Q: How does the starting antibody Fv sit on its target, a bacterial Rieske domain-containing protein?

Target: MDDGFVRIASLAEVPDGEMRAYDLVAGRVALAHVENEMFAFSDECTHEGCSLAEGVLGEQEETVVCPCHGSEFDLRSGEPVEGPAEDPVPVFAVRVTDGWIEVRPATEA

Starting design: VH: QVQLVQSGAEVKKPGASVKVSCKAFGYNFSYVNLHWVRQAPGQGLEWVGWIFTRSGDTNYAQKFQGRVTMTRDTSISTAYMELSRLRSDDTAVYYCARRYQGRPGISIWGQGTMVTVSS VL: DIQMTQSPSSVSASVGDRVTIACRASESISNLLNWYQQRPGKAPQLLIYAASRLQSGVPSRFSGSGSGTDFTLTINSLQPEDFATYYCQQSRRFPPTFGGGTKLEIK

Predicted complex (target, then binder):
């Protein structure tokens, strides 16, 4: 892992239109599979810590909706689109290599 | 297409309660914050509160705490707002409204329900 | 709560005029400012979201700008259907709050 990517799941584990959460050393990470693109972000909603992977993709599949209070975050930036959450969720670099999903956890600020 | 259709106009006496319904069409009722916004005659828009349709959790503007109750019945895709201990300054059009997910801004509005409070 | 102050409260203008409406937030709201048009007897309609993005179906004569605390809505070449009341609304902080409105009247 010279480039900091960690293999966390096979592509088959996260079907198109679905989300899954995985525990990494650096924290719990959600994966969202939208058509030909994979998104990786912190699974912890910034409002009260609910699992974002347990929620749904928004109507345009550009956001995730938290299952607890309906906070909505942009999949690319992690920025809140609607509250009650007011702070962004961390987003992570993600790639698919030979049918495997790899994520680079938080980079240093 | 997504539509919100509200119950008809109400005339109430001070001290009574009113319950306004908002029925969603287009199978968009799940996982949304449904807003309630009112507008007194000749006045601006005033946010009353919202309900998250999945869980039923609510948030109310401070001004309405203790007098407003928002509920929903997911089996018929309908939300309700009940306002109690009515007074004449509660006379307003009450709107239910929601965002189209993925964008800020409230883009889908019901037609409004006029509530008139008079003796 | 974030207070939203609109100015002017009313403006008279003619068809073809350019009109600018201002909205100020009591604290920074980044670009999370929405604009609504309300015609008499109708529900509000979203015009602009995220300060400058046109809602689908909104004519290009409408534009929005600003960030932080100061925002403007501009209508180029007014049309008869544009005579309405305009509201700004912030979505940065709970609870969402509206400006007091600007009534645009035909001269």
């Amino acid at each position: 892992m010279d480039d900091g990517f960690v293999r966390i799941a096979s592509l088959a584990e996260v079907p198109d239109g679905e989300m899954r959460a995985y525990d990494l050393v650096a924290g719990r990470v959600a994966l969202a599979h939208v058509e030909n693109e994979m998104f990786a972000f912190s699974d912890e909603c910034t409002h009260e810590g609910c699992s974002l992977a347990e929620g749904v993709l928004g109507e345009q599949e550009e956001t995730v909706v938290c299952p607890c209070h309906g906070s909505e975050f942009d999949l690319r930036s992690g920025e809140p689109v609607e509250g009650p959450a007011e702070d962004p969720v961390p987003v992570f670099a993600v790639r698919v290599t030979d049918g495997w999903i790899e994520v680079r956890p938080a980079t240093e600020a | 297409q997504v539509q919100l259709v509200q119950s008809g106009a109400e005339v109430k006496k001070p001290g009574a309660s009113v319950k306004v319904s908002c029925k969603a069409f287009g199978y968009n009722f799940s996982y949304v914050n449904l807003h309630w916004v009112r507008q007194a005659p000749g006045q601006g828009l005033e946010w009353v509160g919202w309900i998250f349709t999945r869980s039923g959790d609510t948030n109310y503007a401070q001004k309405f705490q203790g007098r407003v109750t928002m509920t929903r019945d997911t089996s018929i895709s309908t939300a309700y707002m009940e306002l109690s201990r009515l007074r004449s300054d509660d006379t307003a059009v009450y709107y239910c409204a929601r965002r189209y997910q993925g964008r800020p801004g409230i883009s889908i509005w019901g037609q409004g329900t006029m509530v008139t409070v008079s003796s | 709560d974030i207070q939203m102050t609109q100015s002017p409260s009313s403006v008279s203008a003619s068809v073809g005029d350019r009109v600018t409406i201002a909205c100020r937030a009591s604290e920074s709201i980044s670009n999370l400012l929405n604009w609504y048009q309300q015609r008499p007897g109708k529900a509000p309609q979203l015009l602009i979201y995220a300060a400058s993005r046109l809602q689908s179906g909104v004519p290009s004569r409408f534009s929005g700008s600003g960030s932080g605390t100061d925002f403007t809505l501009t209508i180029n070449s007014l049309q008869p259907e544009d005579f309405a009341t305009y509201y700004c609304q912030q979505s940065r902080r709970f609870p969402p709050t509206f400006g007091g409105g600007t009534k645009l009247e035909i001269k």

A: With each chain numbered sequentially, heavy-chain CDR2 covers target Val65 and Pro67 through Gly70. Heavy-chain Arg98 forms a salt bridge with target Glu59, heavy-chain Arg99 with target Glu72 and Glu82, and light-chain Arg93 with target Glu86. All structures and binding effects here are computed predictions, not measurements.

Q: Heavy-chain Arg54 touches target Pro67 and hydrogen-bonds its backbone, while heavy-chain Tyr100 lies against target Glu59 and Gln60. What do p.Arg54Tyr and p.Tyr100Leu do?

A: The variant ranks about level, so the starting design remains the parent. Tyrosine keeps the packing without the bond, and leucine only grazes target Glu59.

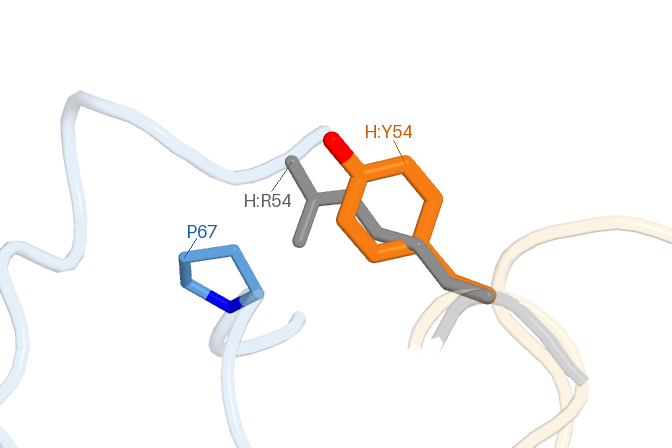
Heavy-chain p.Arg54Tyr beside target Pro67, with the old side chain gray, the new orange and target residues blue. In every panel, a dashed line is a polar contact in that particular model; the discussion ignores those that don't recur across predictions.

Q: Heavy-chain Tyr31 rests on target Val56, Val65 and Pro67. What about p.Tyr31Asp?

A: Predicted affinity decreases. Aspartate scarcely reaches the valines, and heavy-chain Arg54 loses its backbone bond. This parent probably benefits from the ring covering that nonpolar patch.

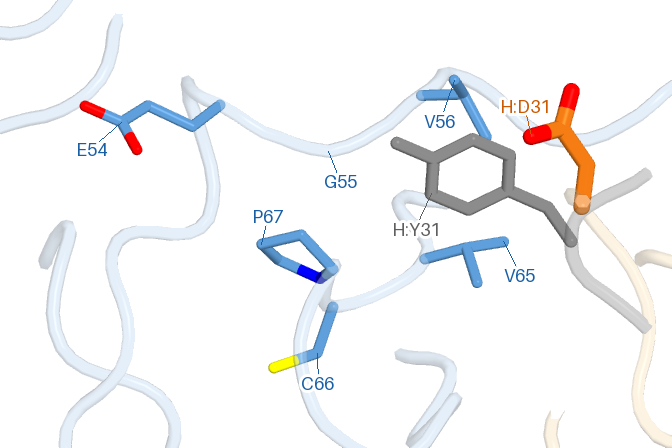
Heavy-chain p.Tyr31Asp near target Val56, Val65 and Pro67.

Q: And heavy-chain p.Gly102Ser with light-chain p.Arg92His? The glycine's backbone bonds to target Glu72, and the arginine to target Glu86's backbone.

A: Predicted binding is much weaker. No reliable pose emerges to show which change is responsible.

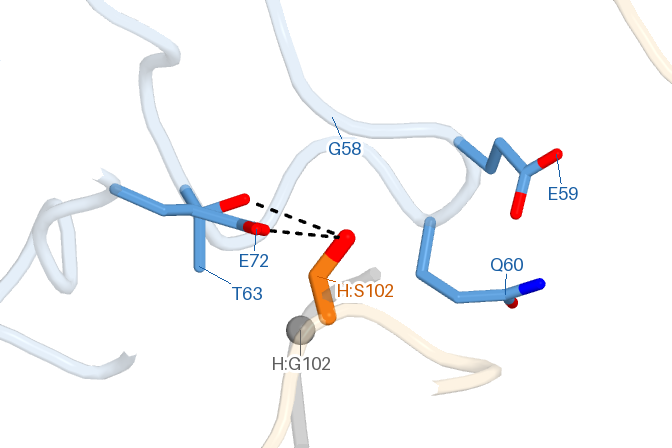
Heavy-chain p.Gly102Ser near target Thr63 and Glu72.

Q: Heavy-chain Asn33, Ser55 and Asp57 hydrogen-bond target Glu82, the Cys68 backbone and His69, respectively. How do p.Asn33Lys, p.Ser55Tyr and p.Asp57Thr fare together?

A: They rank far lower. The binder's placement is uncertain, and this variant cannot separate their effects.

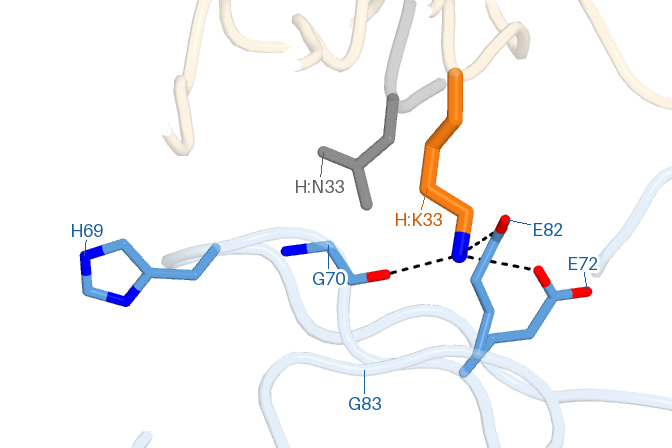
Heavy-chain p.Asn33Lys near target Gly70 and Glu82.

Q: What about heavy-chain p.Asp57Thr alone, replacing that partner of target His69?

A: Predicted affinity decreases sharply, with no dependable pose. This parent may need the aspartate's hydrogen bond to stay seated.

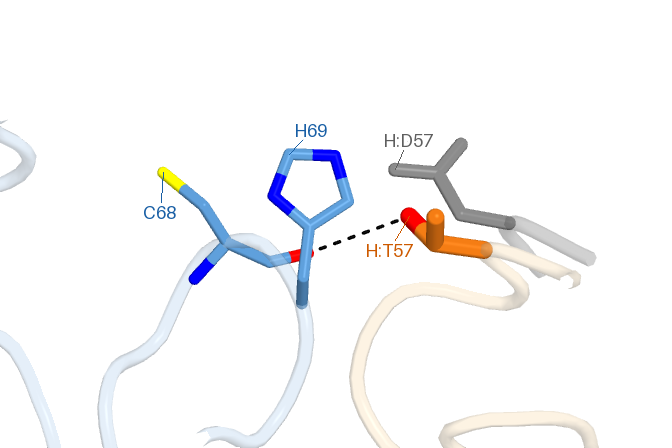
Heavy-chain p.Asp57Thr beside target Cys68 and His69.

Q: Suppose heavy-chain p.Tyr31Val, p.Arg99Gly and p.Gly102Glu come together, at positions contacting the target's nonpolar patch, Glu72 and Glu82?

A: The variant ranks far lower and has no trustworthy pose. Removing a positive charge and adding a negative one plausibly suits this acidic surface poorly.

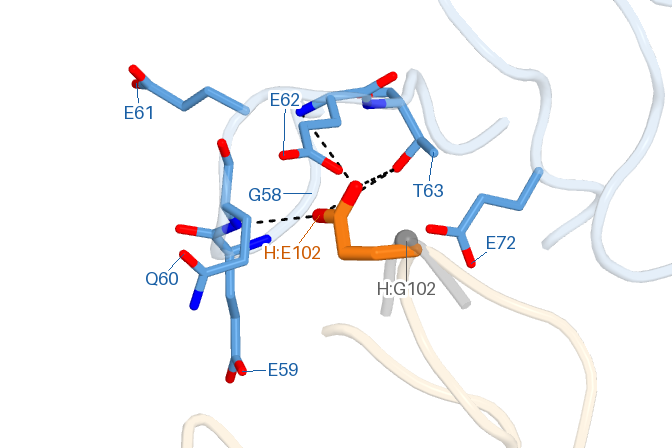
Heavy-chain p.Gly102Glu near target Glu59, Glu62 and Glu72.

Q: What of heavy-chain p.Asn33Lys, p.Ser55Asn and p.Tyr100Ile? The old residues meet target Glu82, the Cys68 backbone, and Glu59 with Gln60, respectively.

A: Predicted affinity increases greatly, and this becomes the parent. Lysine forms a salt bridge with target Glu82 and bonds to the backbones of target Gly70 and Gly83. Asparagine keeps serine's bond and isoleucine touches target Gln60, though heavy-chain Asp57 loses its hydrogen bond. Lysine's positive tip suits a site of carboxylate and carbonyl oxygens, but its contribution is not isolated.

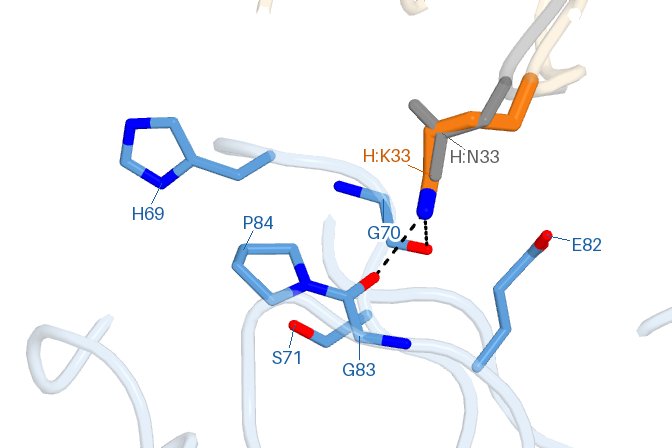
Heavy-chain p.Asn33Lys among target Gly70, Glu82 and Gly83.

Q: Heavy-chain Tyr31 now also touches target Gly55, while light-chain Pro96 has no steady target contact. What follows from p.Tyr31Asp with p.Pro96Leu?

A: Predicted binding is stronger, and both changes carry forward. Aspartate touches target Val56, while leucine makes no lasting contact. Heavy-chain Lys33 adds a bond to target His69's backbone, heavy-chain Arg54 switches its backbone partner from target Pro67 to Glu54, and light-chain Phe94 reaches target Glu82. Since aspartate alone ranks lower in the starting design, its effect probably depends on the surrounding changes.

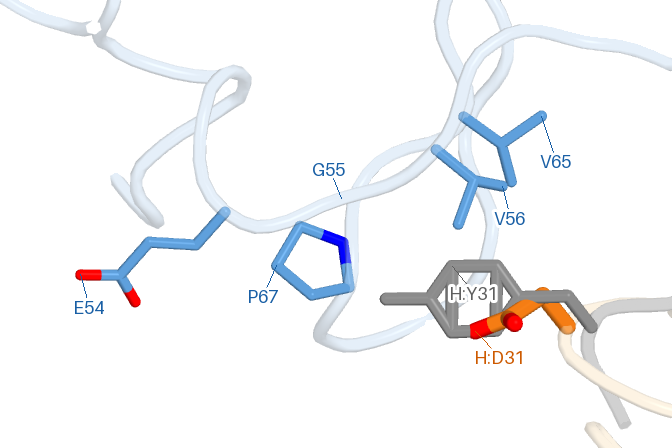
Heavy-chain p.Tyr31Asp near target Gly55 and Val56.

Q: Heavy-chain Gln101 lies against target Gly58, Glu59 and Glu72, bonding to the backbones of target Glu59 and Gln60. What does p.Gln101Tyr do?

A: It ranks far lower. The ring finds target Val65, but those bonds to the target backbone vanish, and heavy-chain Arg103 releases target Gln60. Packing apparently cannot replace that polar network.

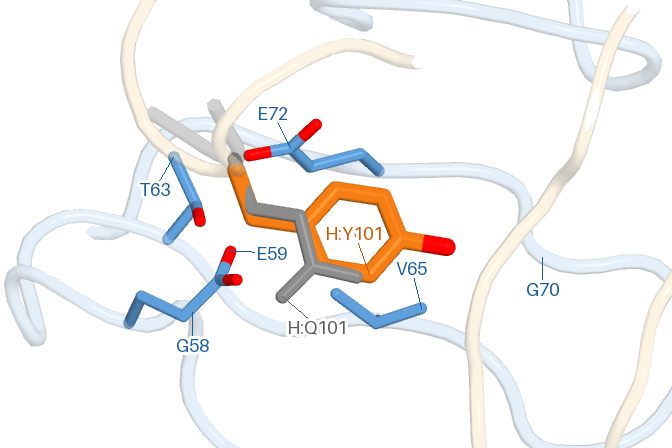
Heavy-chain p.Gln101Tyr near target Glu59, Val65 and Glu72.

Q: And heavy-chain p.Arg54Tyr alone, now that the arginine bonds to target Glu54's backbone?

A: Predicted binding is much weaker. Tyrosine still touches target Pro67 but loses the bond. Given the earlier level result, arginine may matter more with its new partner.

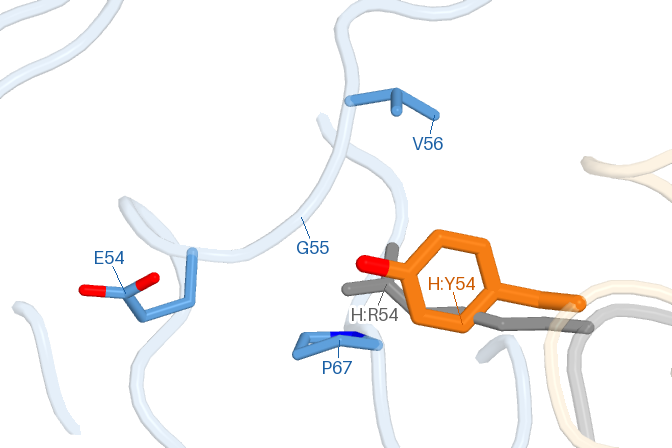
Heavy-chain p.Arg54Tyr near target Glu54 and Pro67.

Q: Heavy-chain Phe52 covers target Pro67 through Gly70. How does p.Phe52Gln fare?

A: Predicted affinity decreases steeply. Glutamine only brushes that loop, suggesting that a broad, flat ring fits it better than a flexible polar side chain.

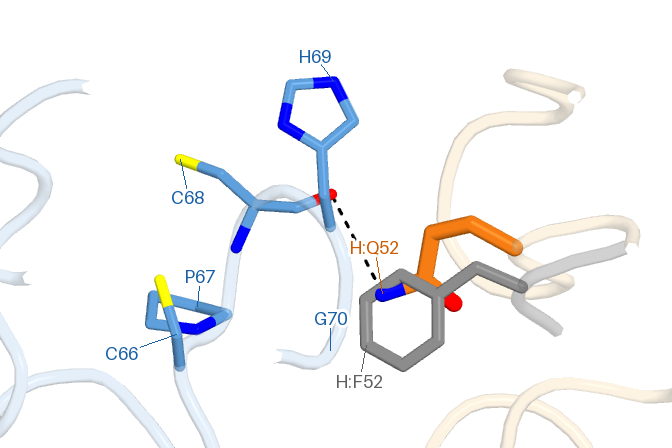
Heavy-chain p.Phe52Gln beside target Cys66 through Gly70.

Q: What if heavy-chain p.Phe52Pro replaces that ring, while p.Asn55Asp replaces the amide bonded to target Cys68's backbone?

A: The pair ranks far lower, without a settled pose. Proline could distort the binder's loop, and charged aspartate cannot donate a side-chain hydrogen bond, so either may contribute.

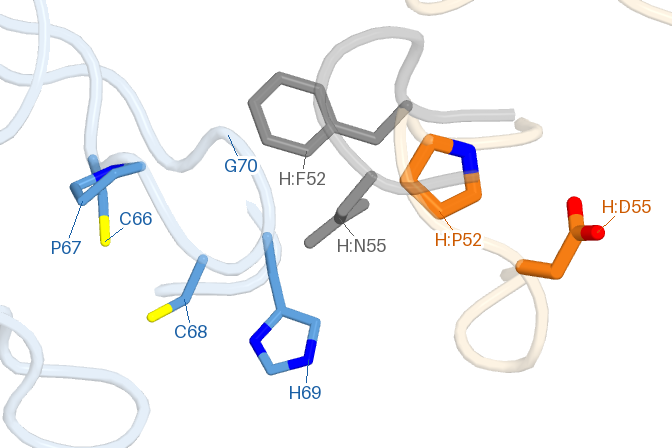
Heavy-chain p.Phe52Pro and p.Asn55Asp beside target Cys66 through Gly70.

Q: In this parent, heavy-chain Asp57 bonds to target His69, heavy-chain Arg98 pairs with target Glu59, and light-chain Phe94 covers target Glu82 through Pro84. What about p.Asp57His, p.Arg98Tyr and p.Phe94Tyr?

A: Predicted binding is far weaker. The new residues hydrogen-bond target His69, Glu59 and Glu82, respectively, but the salt bridges to target Glu59 and Glu86 disappear. Lost charge pairing is a plausible cause.

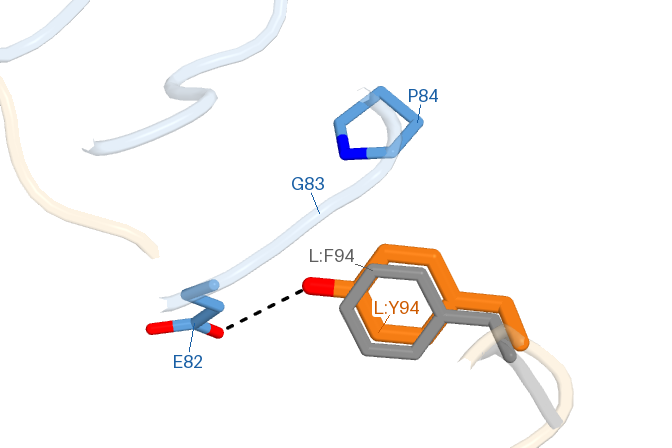
Light-chain p.Phe94Tyr beside target Glu82, Gly83 and Pro84.

Q: And heavy-chain p.Phe52Thr with p.Pro104Ile? The ring covers the target's His69 loop, and the proline grazes target Val81.

A: Predicted affinity decreases greatly, and the pose is unresolved. Losing the ring may explain it, though the proline change could also matter.

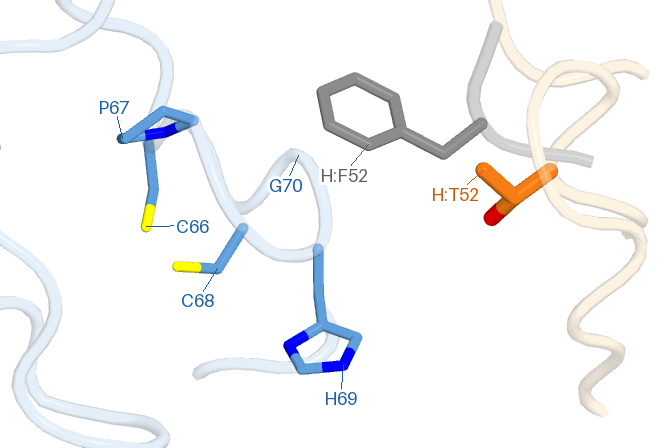
Heavy-chain p.Phe52Thr near target Cys66 through Gly70.

Q: Heavy-chain Asn28 touches target Glu59, and light-chain Arg92 skims target Glu86. What happens with p.Asn28Gly and p.Arg92Lys, plus heavy-chain p.Phe52Met at that same ring?

A: This ranks far lower, with no reliable placement. Hydrophobicity alone may not substitute for the ring, but the other changes cloud that inference.

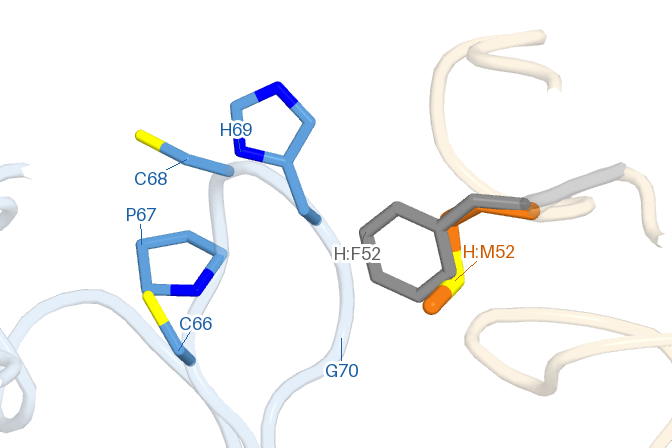
Heavy-chain p.Phe52Met, laid onto the parent's pose, near target Cys66 through Gly70.

Q: What about heavy-chain p.Asn28Thr, p.Lys33Asn and p.Pro104Arg? The old residues meet target Glu59, Glu82 with nearby backbone, and Val81, respectively.

A: Predicted binding is much weaker. Arginine rests against target Val81, but threonine has no steady contact. Asparagine hydrogen-bonds target Glu82 without lysine's salt bridge or backbone bonds, a likely part of the loss.

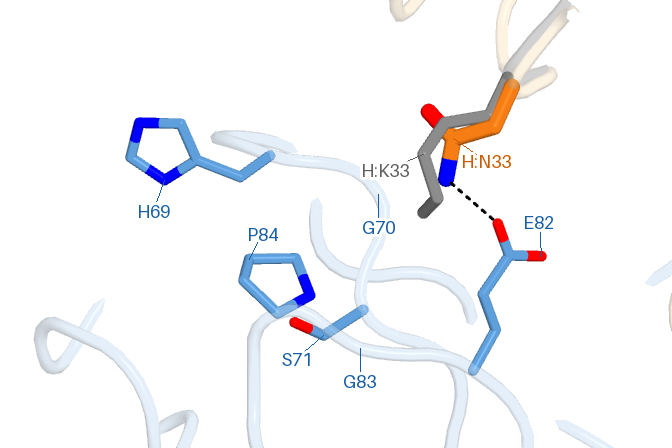
Heavy-chain p.Lys33Asn near target Gly70, Glu82 and Gly83.

Q: How do heavy-chain p.Asp57Ile and p.Gly102Gln fare, replacing residues bonded to target His69 and Glu72?

A: The variant ranks lower. Isoleucine barely reaches target Cys68 and His69, while glutamine touches target Thr63 and loses glycine's backbone bond. A side chain at heavy-chain position 102 may displace the loop.

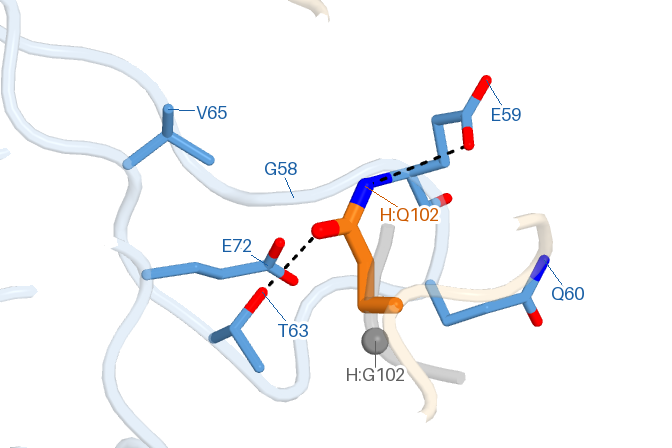
Heavy-chain p.Gly102Gln near target Thr63 and Glu72.

Q: And heavy-chain p.Asp57Thr alone in this parent, where aspartate both touches and bonds to target His69?

A: Predicted affinity increases, and the change is kept. Threonine lies against target His69 without the bond, so the contacts do not explain the gain. Anchoring by heavy-chain Lys33 may make that bond dispensable here, unlike in the starting design.

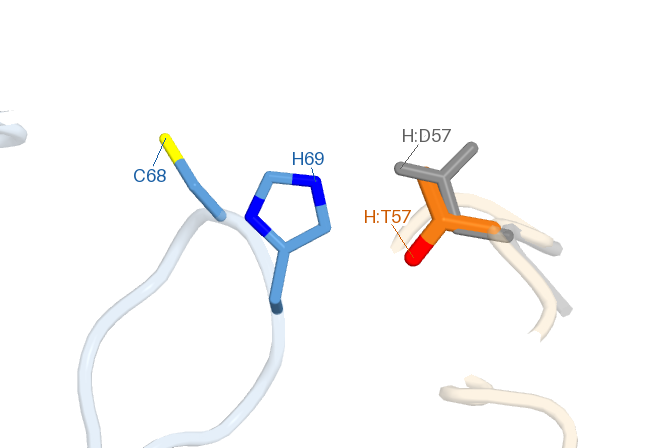
Heavy-chain p.Asp57Thr beside target Cys68 and His69.

Q: Which design ranks highest overall?

A: That last variant, which ranks far higher than the start. It carries heavy-chain p.Tyr31Asp, p.Asn33Lys, p.Ser55Asn, p.Asp57Thr and p.Tyr100Ile, plus light-chain p.Pro96Leu.

Final design: VH: QVQLVQSGAEVKKPGASVKVSCKAFGYNFSDVKLHWVRQAPGQGLEWVGWIFTRNGTTNYAQKFQGRVTMTRDTSISTAYMELSRLRSDDTAVYYCARRIQGRPGISIWGQGTMVTVSS VL: DIQMTQSPSSVSASVGDRVTIACRASESISNLLNWYQQRPGKAPQLLIYAASRLQSGVPSRFSGSGSGTDFTLTINSLQPEDFATYYCQQSRRFPLTFGGGTKLEIK

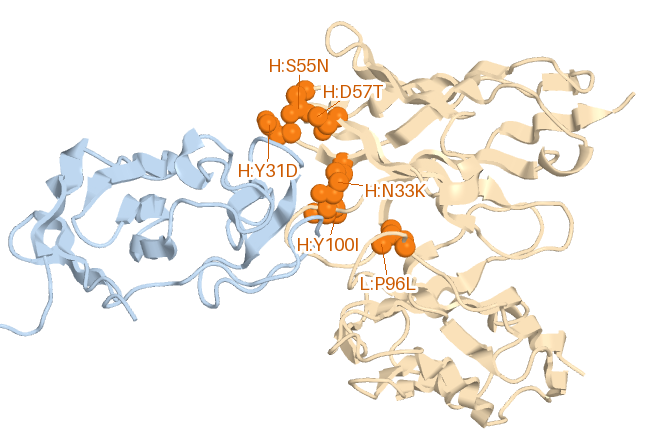
The final complex, with the target pale blue, the binder pale orange and side chains that differ from the start as orange spheres.

Q: What does this target want from a binder?

A: The predictions favor positive side chains facing its glutamates: heavy-chain Lys33 at target Glu82, heavy-chain Arg98, Arg99 and Arg103 across target Glu59, Glu72, Glu82 and Glu62, and light-chain Arg93 at target Glu86. They also favor an aromatic ring, heavy-chain Phe52, over target Pro67 through Gly70, and hydrogen-bond donors to the target backbone at heavy-chain Arg54, Asn55 and Gln101.

They disfavor losing those salt bridges, replacing the ring, or putting tyrosine at heavy-chain positions 54 or 101. Variants that replace heavy-chain Gly102 also rank lower, though always alongside other changes. Heavy-chain Asp31 and Thr57 depend on context, so the predictions support them only with the rest of the improved interface in place.